Changing a minibinder against a DUF2017 protein

The target is a DUF2017 domain-containing protein from Micrococcaceae.

Target sequence: MAERFRYRPGADGGSFVGHLERGERAVLTRALADVAELLASDAPHGDVDPLVEITGYRPDAAAPEDPALLALLPDASLDPDVAGEFRRLAHEDVRRAKLEDLARSQEIFARDSLRLSREEAEAASRGLNSVAIVLAARLGVVDEETAEEVSAVEDMTDTESALAVLYNFVGWLRAGLSAALIDSL

Starting binder: MDEVEEELQFLIDIFIDMLSSGQPIDEEILSRFFKKAVQLLKKDGNPDIKEFFDRFLAILMQNGNPEQAEIFIKIFEKFVDEIEEEIEEE

Every structure and outcome here is predicted, and none is measured.

The first variant gives the binder tyrosine in place of Phe10, methionine in place of Leu11, phenylalanine in place of Gly22 and glutamine in place of Glu28. Phe10 and Leu11, on its first helix, meet the target around Leu185, while the others make only glancing contact. Predicted call: worse. Tyr10 hydrogen-bonds to target Glu122, but binder Asp17 loses its bonds to target Ser125 and Asn129, perhaps a greater cost. The starting design remains the incumbent, the best so far and the base for further changes.

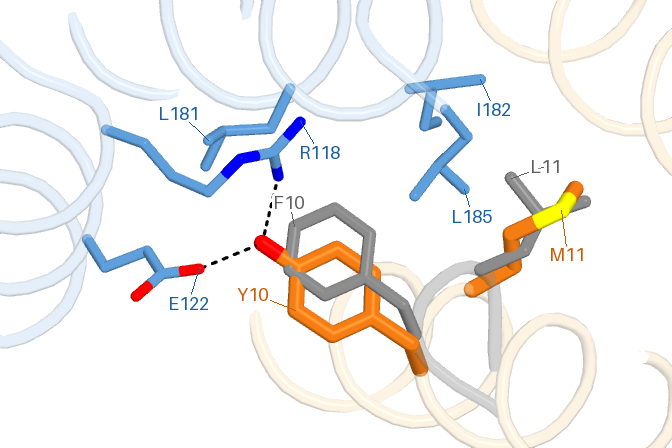
Binder Tyr10 and Met11 near target Glu122 and Leu185, with old side chains gray, new ones orange and target residues blue. Here and below, any dashes link polar atoms that lie close in one sampled model; the text counts only contacts that most of the models share.

Next come aspartate in place of Glu7 and Gln23, valine in place of Ile29 and phenylalanine in place of Lys36. Gln23, in the binder's loop, hydrogen-bonds to target Tyr167 and Arg174; Lys36, on its second helix, bonds to the backbone of target Leu185. Against the incumbent, predicted binding is far weaker. No reliable pose emerges, possibly because those bonds are disrupted.

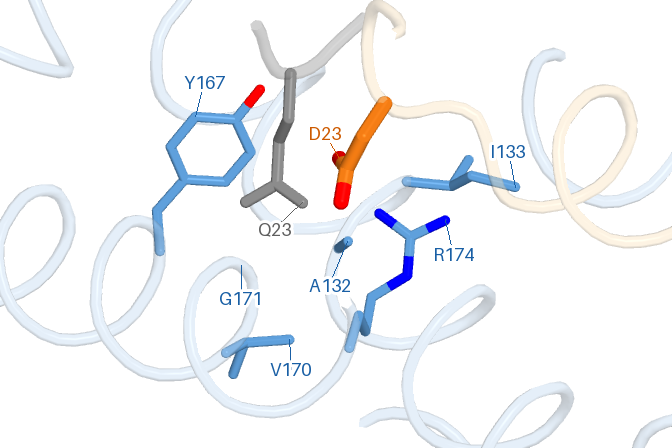
Binder Asp23, overlaid on the earlier pose, near target Tyr167 and Arg174.

A loop variant has isoleucine in place of Gln23 and glutamine in place of Pro24, which rests on target Ala147. It loses much of its predicted affinity. Gln24 reaches target Glu144, but Ile23 finds no steady partner and binder Asp17 loses its hydrogen bonds, suggesting that this polar network matters.

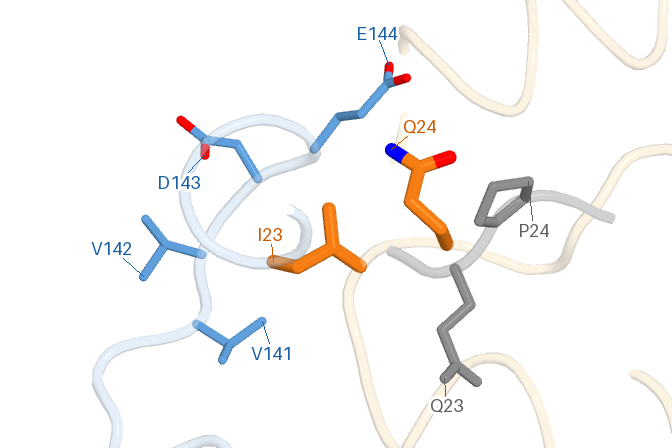
Binder Ile23 and Gln24 near target Val141 and Glu144, with the old binder overlaid on the new pose.

Binder Ser20 hydrogen-bonds to target Asn129, and Asp26 pairs with target Arg4. With leucine in place of Ser20, valine in place of Gln23, glutamate in place of Asp26 and tyrosine in place of Lys36, the binder is expected to bind far less strongly. Its placement becomes uncertain. Leucine and valine cannot form side-chain hydrogen bonds, which may contribute.

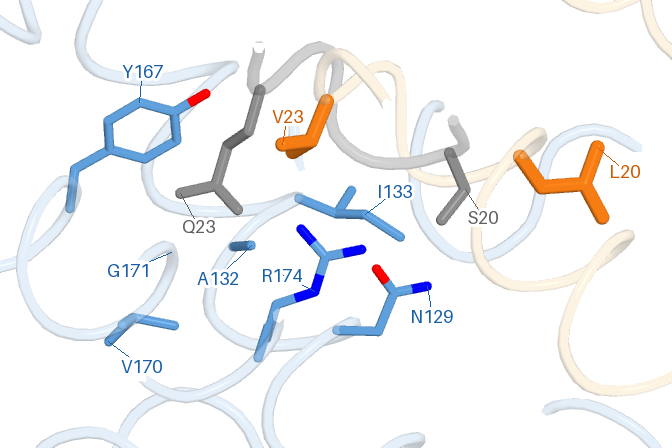
Binder Val23 and Leu20 with target Asn129, Tyr167 and Arg174.

Now consider glutamine in place of Leu11, which lies against target Ile182 and Leu185, and glycine in place of Phe33, which grazes Ile182. Computed call: far worse. No dependable complex forms. Removing these hydrophobic side chains may weaken both the interface and the binder's own packing.

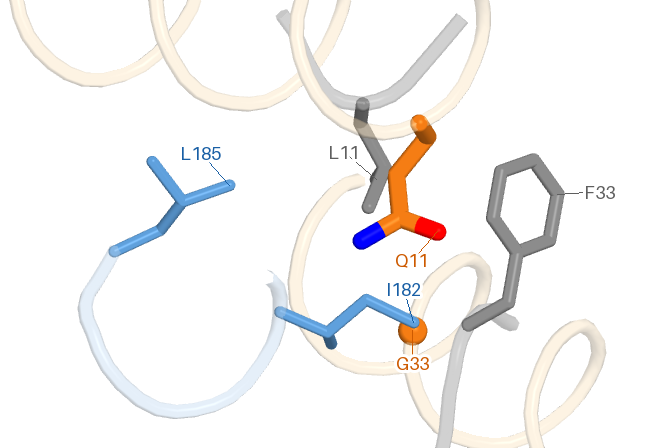
Binder Gln11 and Gly33, overlaid on the earlier pose, beside target Ile182 and Leu185.

Another variant has glycine in place of Ile14, tyrosine in place of Glu28, asparagine in place of Arg32 and valine in place of Lys36. Ile14 nestles against target Ser178, Leu181 and Ile182, and Arg32 against target Ala179. Modelled binding is much weaker than the incumbent's. The pose is unresolved; shortening side chains on both helices plausibly removes too much contact surface.

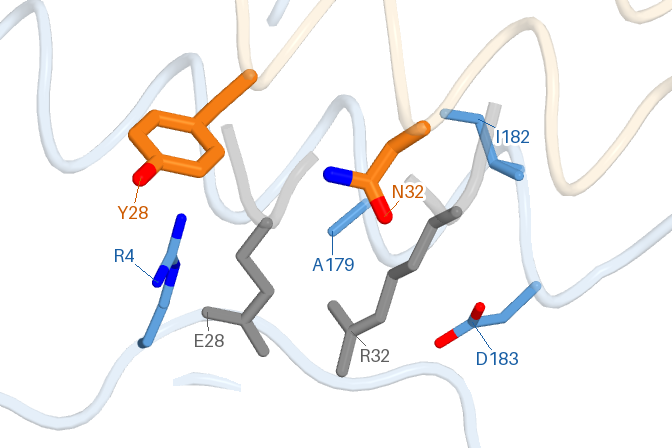
Binder Tyr28 and Asn32, overlaid on the earlier pose, with target Arg4 and Ala179.

The next changes are glycine in place of Ser21, proline in place of Gly22, histidine in place of Gln23 and lysine in place of Arg32. Ser21, like Gln23, bonds to target Tyr167 and Arg174, whereas Gly22 hardly reaches the target. This variant gains predicted affinity and becomes the incumbent. Pro22 fits against target Ala132, Ile133, Ala136 and Tyr167, His23 keeps the bond to Tyr167's backbone, and Lys32 forms a salt bridge with target Asp183. Covering a hydrophobic patch with a rigid ring and pairing charges could both help, though no change is tested alone.

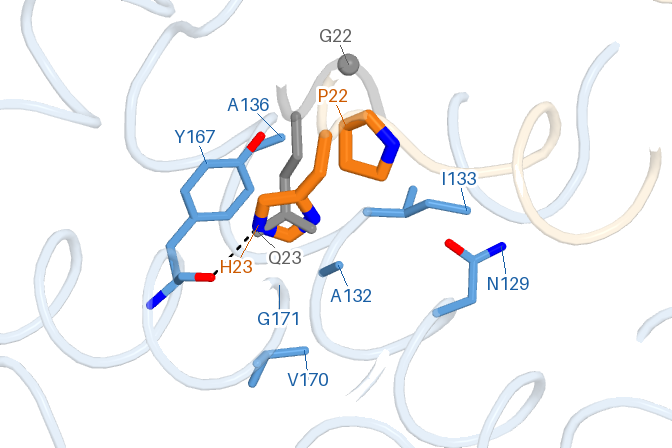
Binder His23 and Pro22 with target Ala132, Ile133, Ala136 and Tyr167.

Binder Phe10 now touches target Arg118 and Leu185, and Ile14 touches target Leu181 and Ile182. With glutamine in place of Phe10 and asparagine in place of Ile14, the binder is predicted to bind about as strongly, so the incumbent stays. Gln10 still meets Leu185, and Asn14 hydrogen-bonds to target Ser178, perhaps offsetting lost hydrophobic contact.

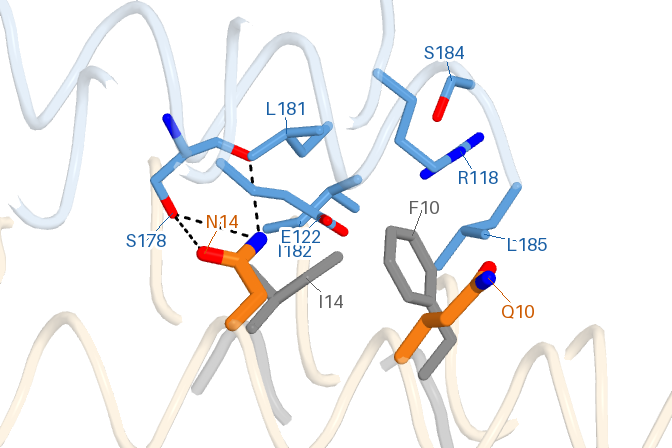
Binder Asn14 and Gln10 near target Ser178 and Leu185.

Next are tyrosine in place of Glu7, lysine in place of Leu11, arginine in place of Lys32 and histidine in place of Lys36. All the old residues touch target Ile182 or Leu185. Predicted call: far worse. The binder cannot be placed reliably; a charge at position 11 may suit this hydrophobic surface poorly.

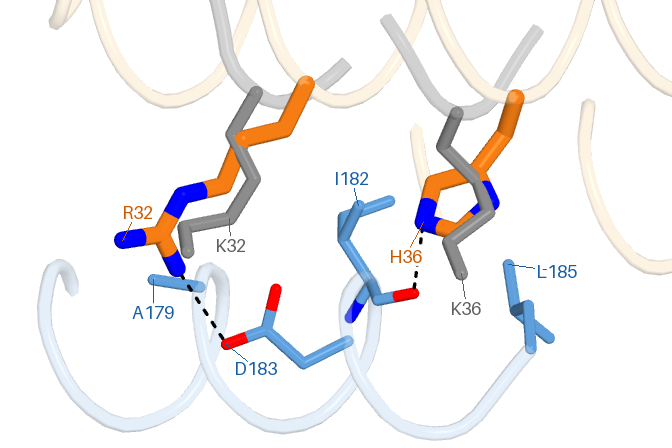
Binder Arg32 and His36 with target Ile182, Asp183 and Leu185.

Take leucine in place of both Met18 and Pro22, methionine in place of Ile29 and asparagine in place of Lys36. Met18 and Ile29 rest on target Ser178 and Ala175, respectively. Compared with the incumbent, computed binding is far weaker. Without a trustworthy pose, contacts cannot explain the loss.

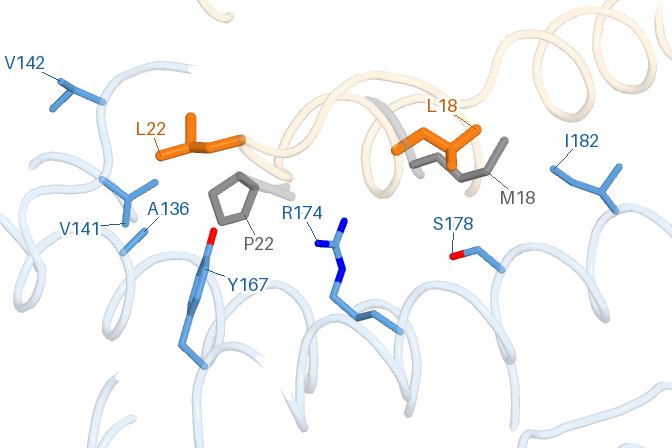
Binder Leu22 and Leu18 with target Ala136, Tyr167 and Ser178.

Another variant puts leucine in place of Ile14 and tyrosine in place of Glu67, a fourth-helix residue that brushes target Glu144. It roughly keeps its predicted affinity and is not carried forward. Tyr67 leans on Glu144, while Leu14 preserves contact with target Leu181 and Ile182, so the similar side chain apparently does the same job.

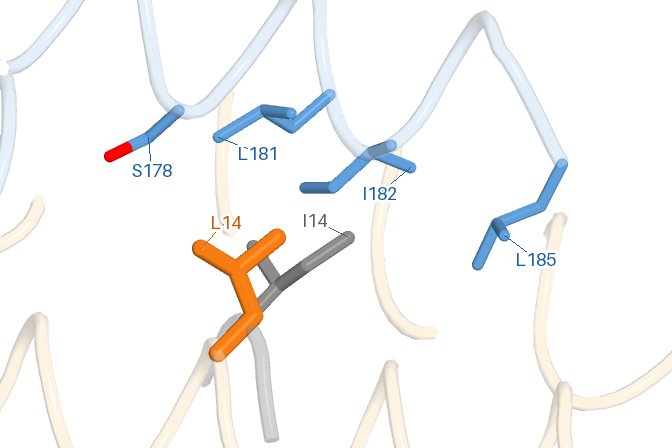
Binder Leu14 beside target Leu181 and Ile182.

Suppose the binder has tryptophan in place of Phe10, valine in place of Ile14, leucine in place of Pro22 and asparagine in place of His23, altering both loop residues that lie on target Tyr167. It is expected to bind far less strongly. Trp10 and Asn23 add hydrogen bonds, but Leu22 shifts to target Val141 and Val142, and Val14 no longer reaches target Leu181 or Ile182. The lost packing may outweigh the new bonds.

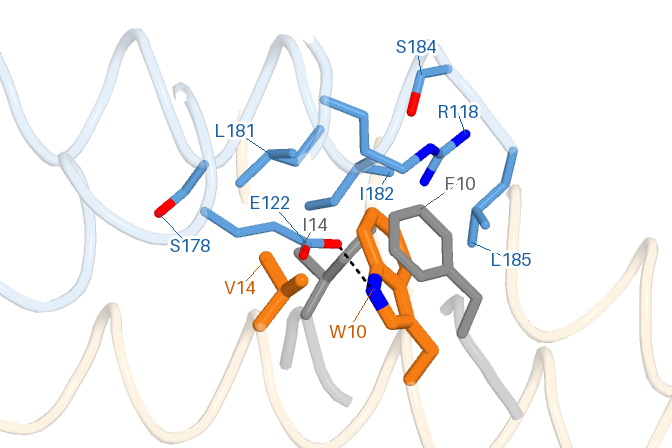
Binder Trp10 and Val14 with target Glu122, Ser178 and Leu181.

Now try glutamate in place of Ile14 and tyrosine in place of Lys32, the partner of target Asp183. Modelled call: far worse. No convincing pose appears. Likely contributors are a negative charge facing hydrophobic residues and the missing salt bridge.

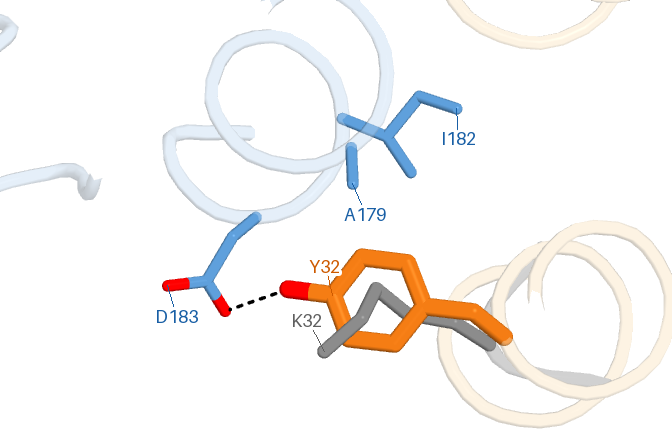
Binder Tyr32 with target Ala179, Ile182 and Asp183.

The next variant has serine in place of Phe10, glutamate in place of Asp17, tyrosine in place of Met18 and isoleucine in place of Lys32. Asp17 bonds to target Ser125 and pairs with target Arg174. Predicted binding is about equivalent to that of the incumbent, which stays. Glu17 keeps those partners and Tyr18 adds contact with target Ala175, possibly compensating for Lys32's lost salt bridge.

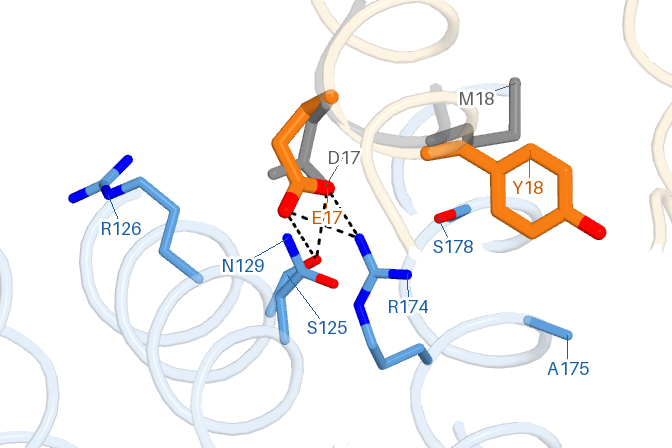
Binder Glu17 and Tyr18 with target Ser125, Arg174 and Ala175.

A related variant has only glutamine in place of Phe10, beside target Arg118 and Leu185, and glutamate in place of Asp17. It gains predicted affinity and becomes the incumbent. Gln10 retains Leu185, and Glu17 retains the salt bridge to target Arg174. No new contact explains the gain, and each change has already appeared in a variant that made little difference, so context seems to matter.

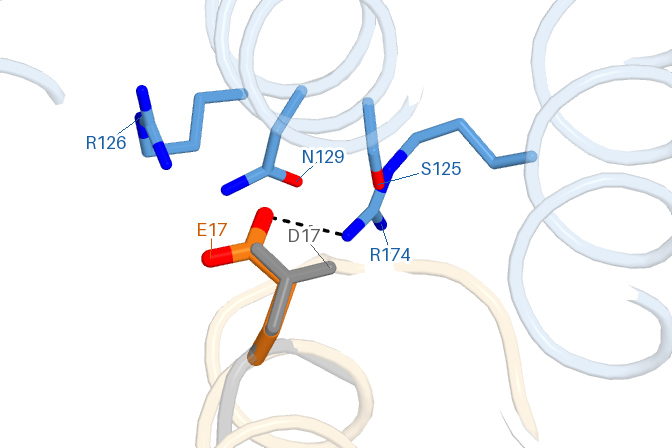
Binder Glu17 with target Ser125, Asn129 and Arg174.

Binder Gly21 and Phe33 only skim the target. With aspartate in place of Glu17, proline in place of Gly21, arginine in place of Lys32 and isoleucine in place of Phe33, the binder is predicted to bind less strongly. Pro21 takes over target Ala132 and Ile133 from Pro22, and Asp17 lacks the salt bridge to target Arg174. Either shift could be costly.

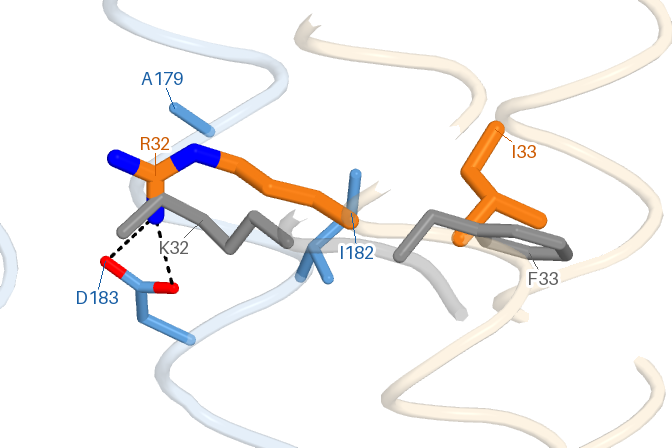
Binder Arg32 and Ile33 near target Ile182 and Asp183.

Consider phenylalanine in place of Gln10, valine in place of both Leu11 and Ile14, and methionine in place of Lys32. The old residues line the target from Ala179 to Leu185. Predicted call: far worse. Val11 loses target Leu185, Val14 loses target Leu181, and Met32 cannot pair with target Asp183, suggesting that lost reach and charge outweigh Phe10's added packing.

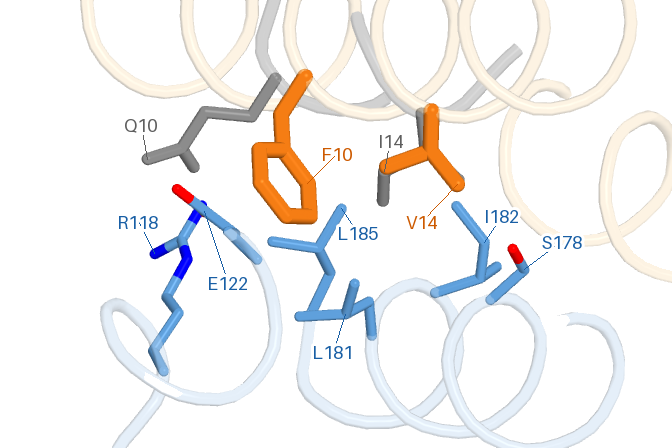
Binder Val14 and Phe10 with target Arg118, Ser178 and Leu181.

The best design overall carries Gln10, Glu17, Gly21, Pro22, His23 and Lys32. It is predicted to be far better than the start, with a confidently modelled interface.

Final binder: MDEVEEELQQLIDIFIEMLSGPHPIDEEILSKFFKKAVQLLKKDGNPDIKEFFDRFLAILMQNGNPEQAEIFIKIFEKFVDEIEEEIEEE

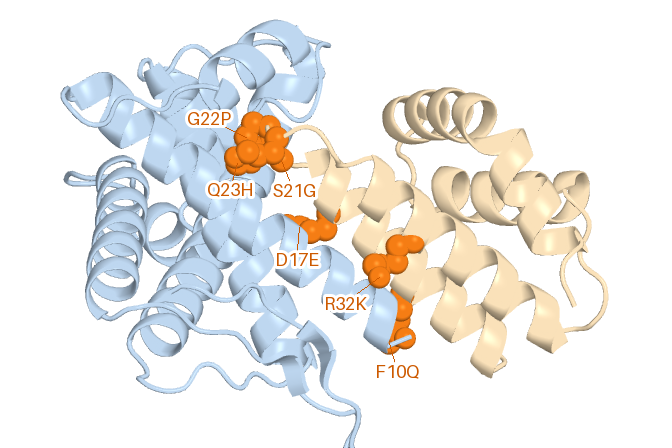
The final complex, with the target pale blue, the binder pale orange and side chains that differ from the start as orange spheres.

Because changes come in groups, the preferences at each position are inferences. The predictions favor a binder that covers target Leu181, Ile182 and Leu185, using leucine at 11 and isoleucine or leucine at 14, although a hydrogen-bonding asparagine at 14 is tolerated. Position 10 needs no aromatic ring. In the loop, they favor glycine at 21, proline at 22 against the patch around target Ile133, and a side chain at 23, such as histidine, that bonds to the backbone of target Tyr167. Around these sit glutamate at 17 for target Arg174, lysine at 32 for target Asp183 and lysine at 36 for the backbone of target Leu185.

The predictions argue against replacing binder Leu11 or Lys36, against glycine, valine or glutamate at 14, against leucine at 22, and against aspartate or a branched hydrophobic residue at 23.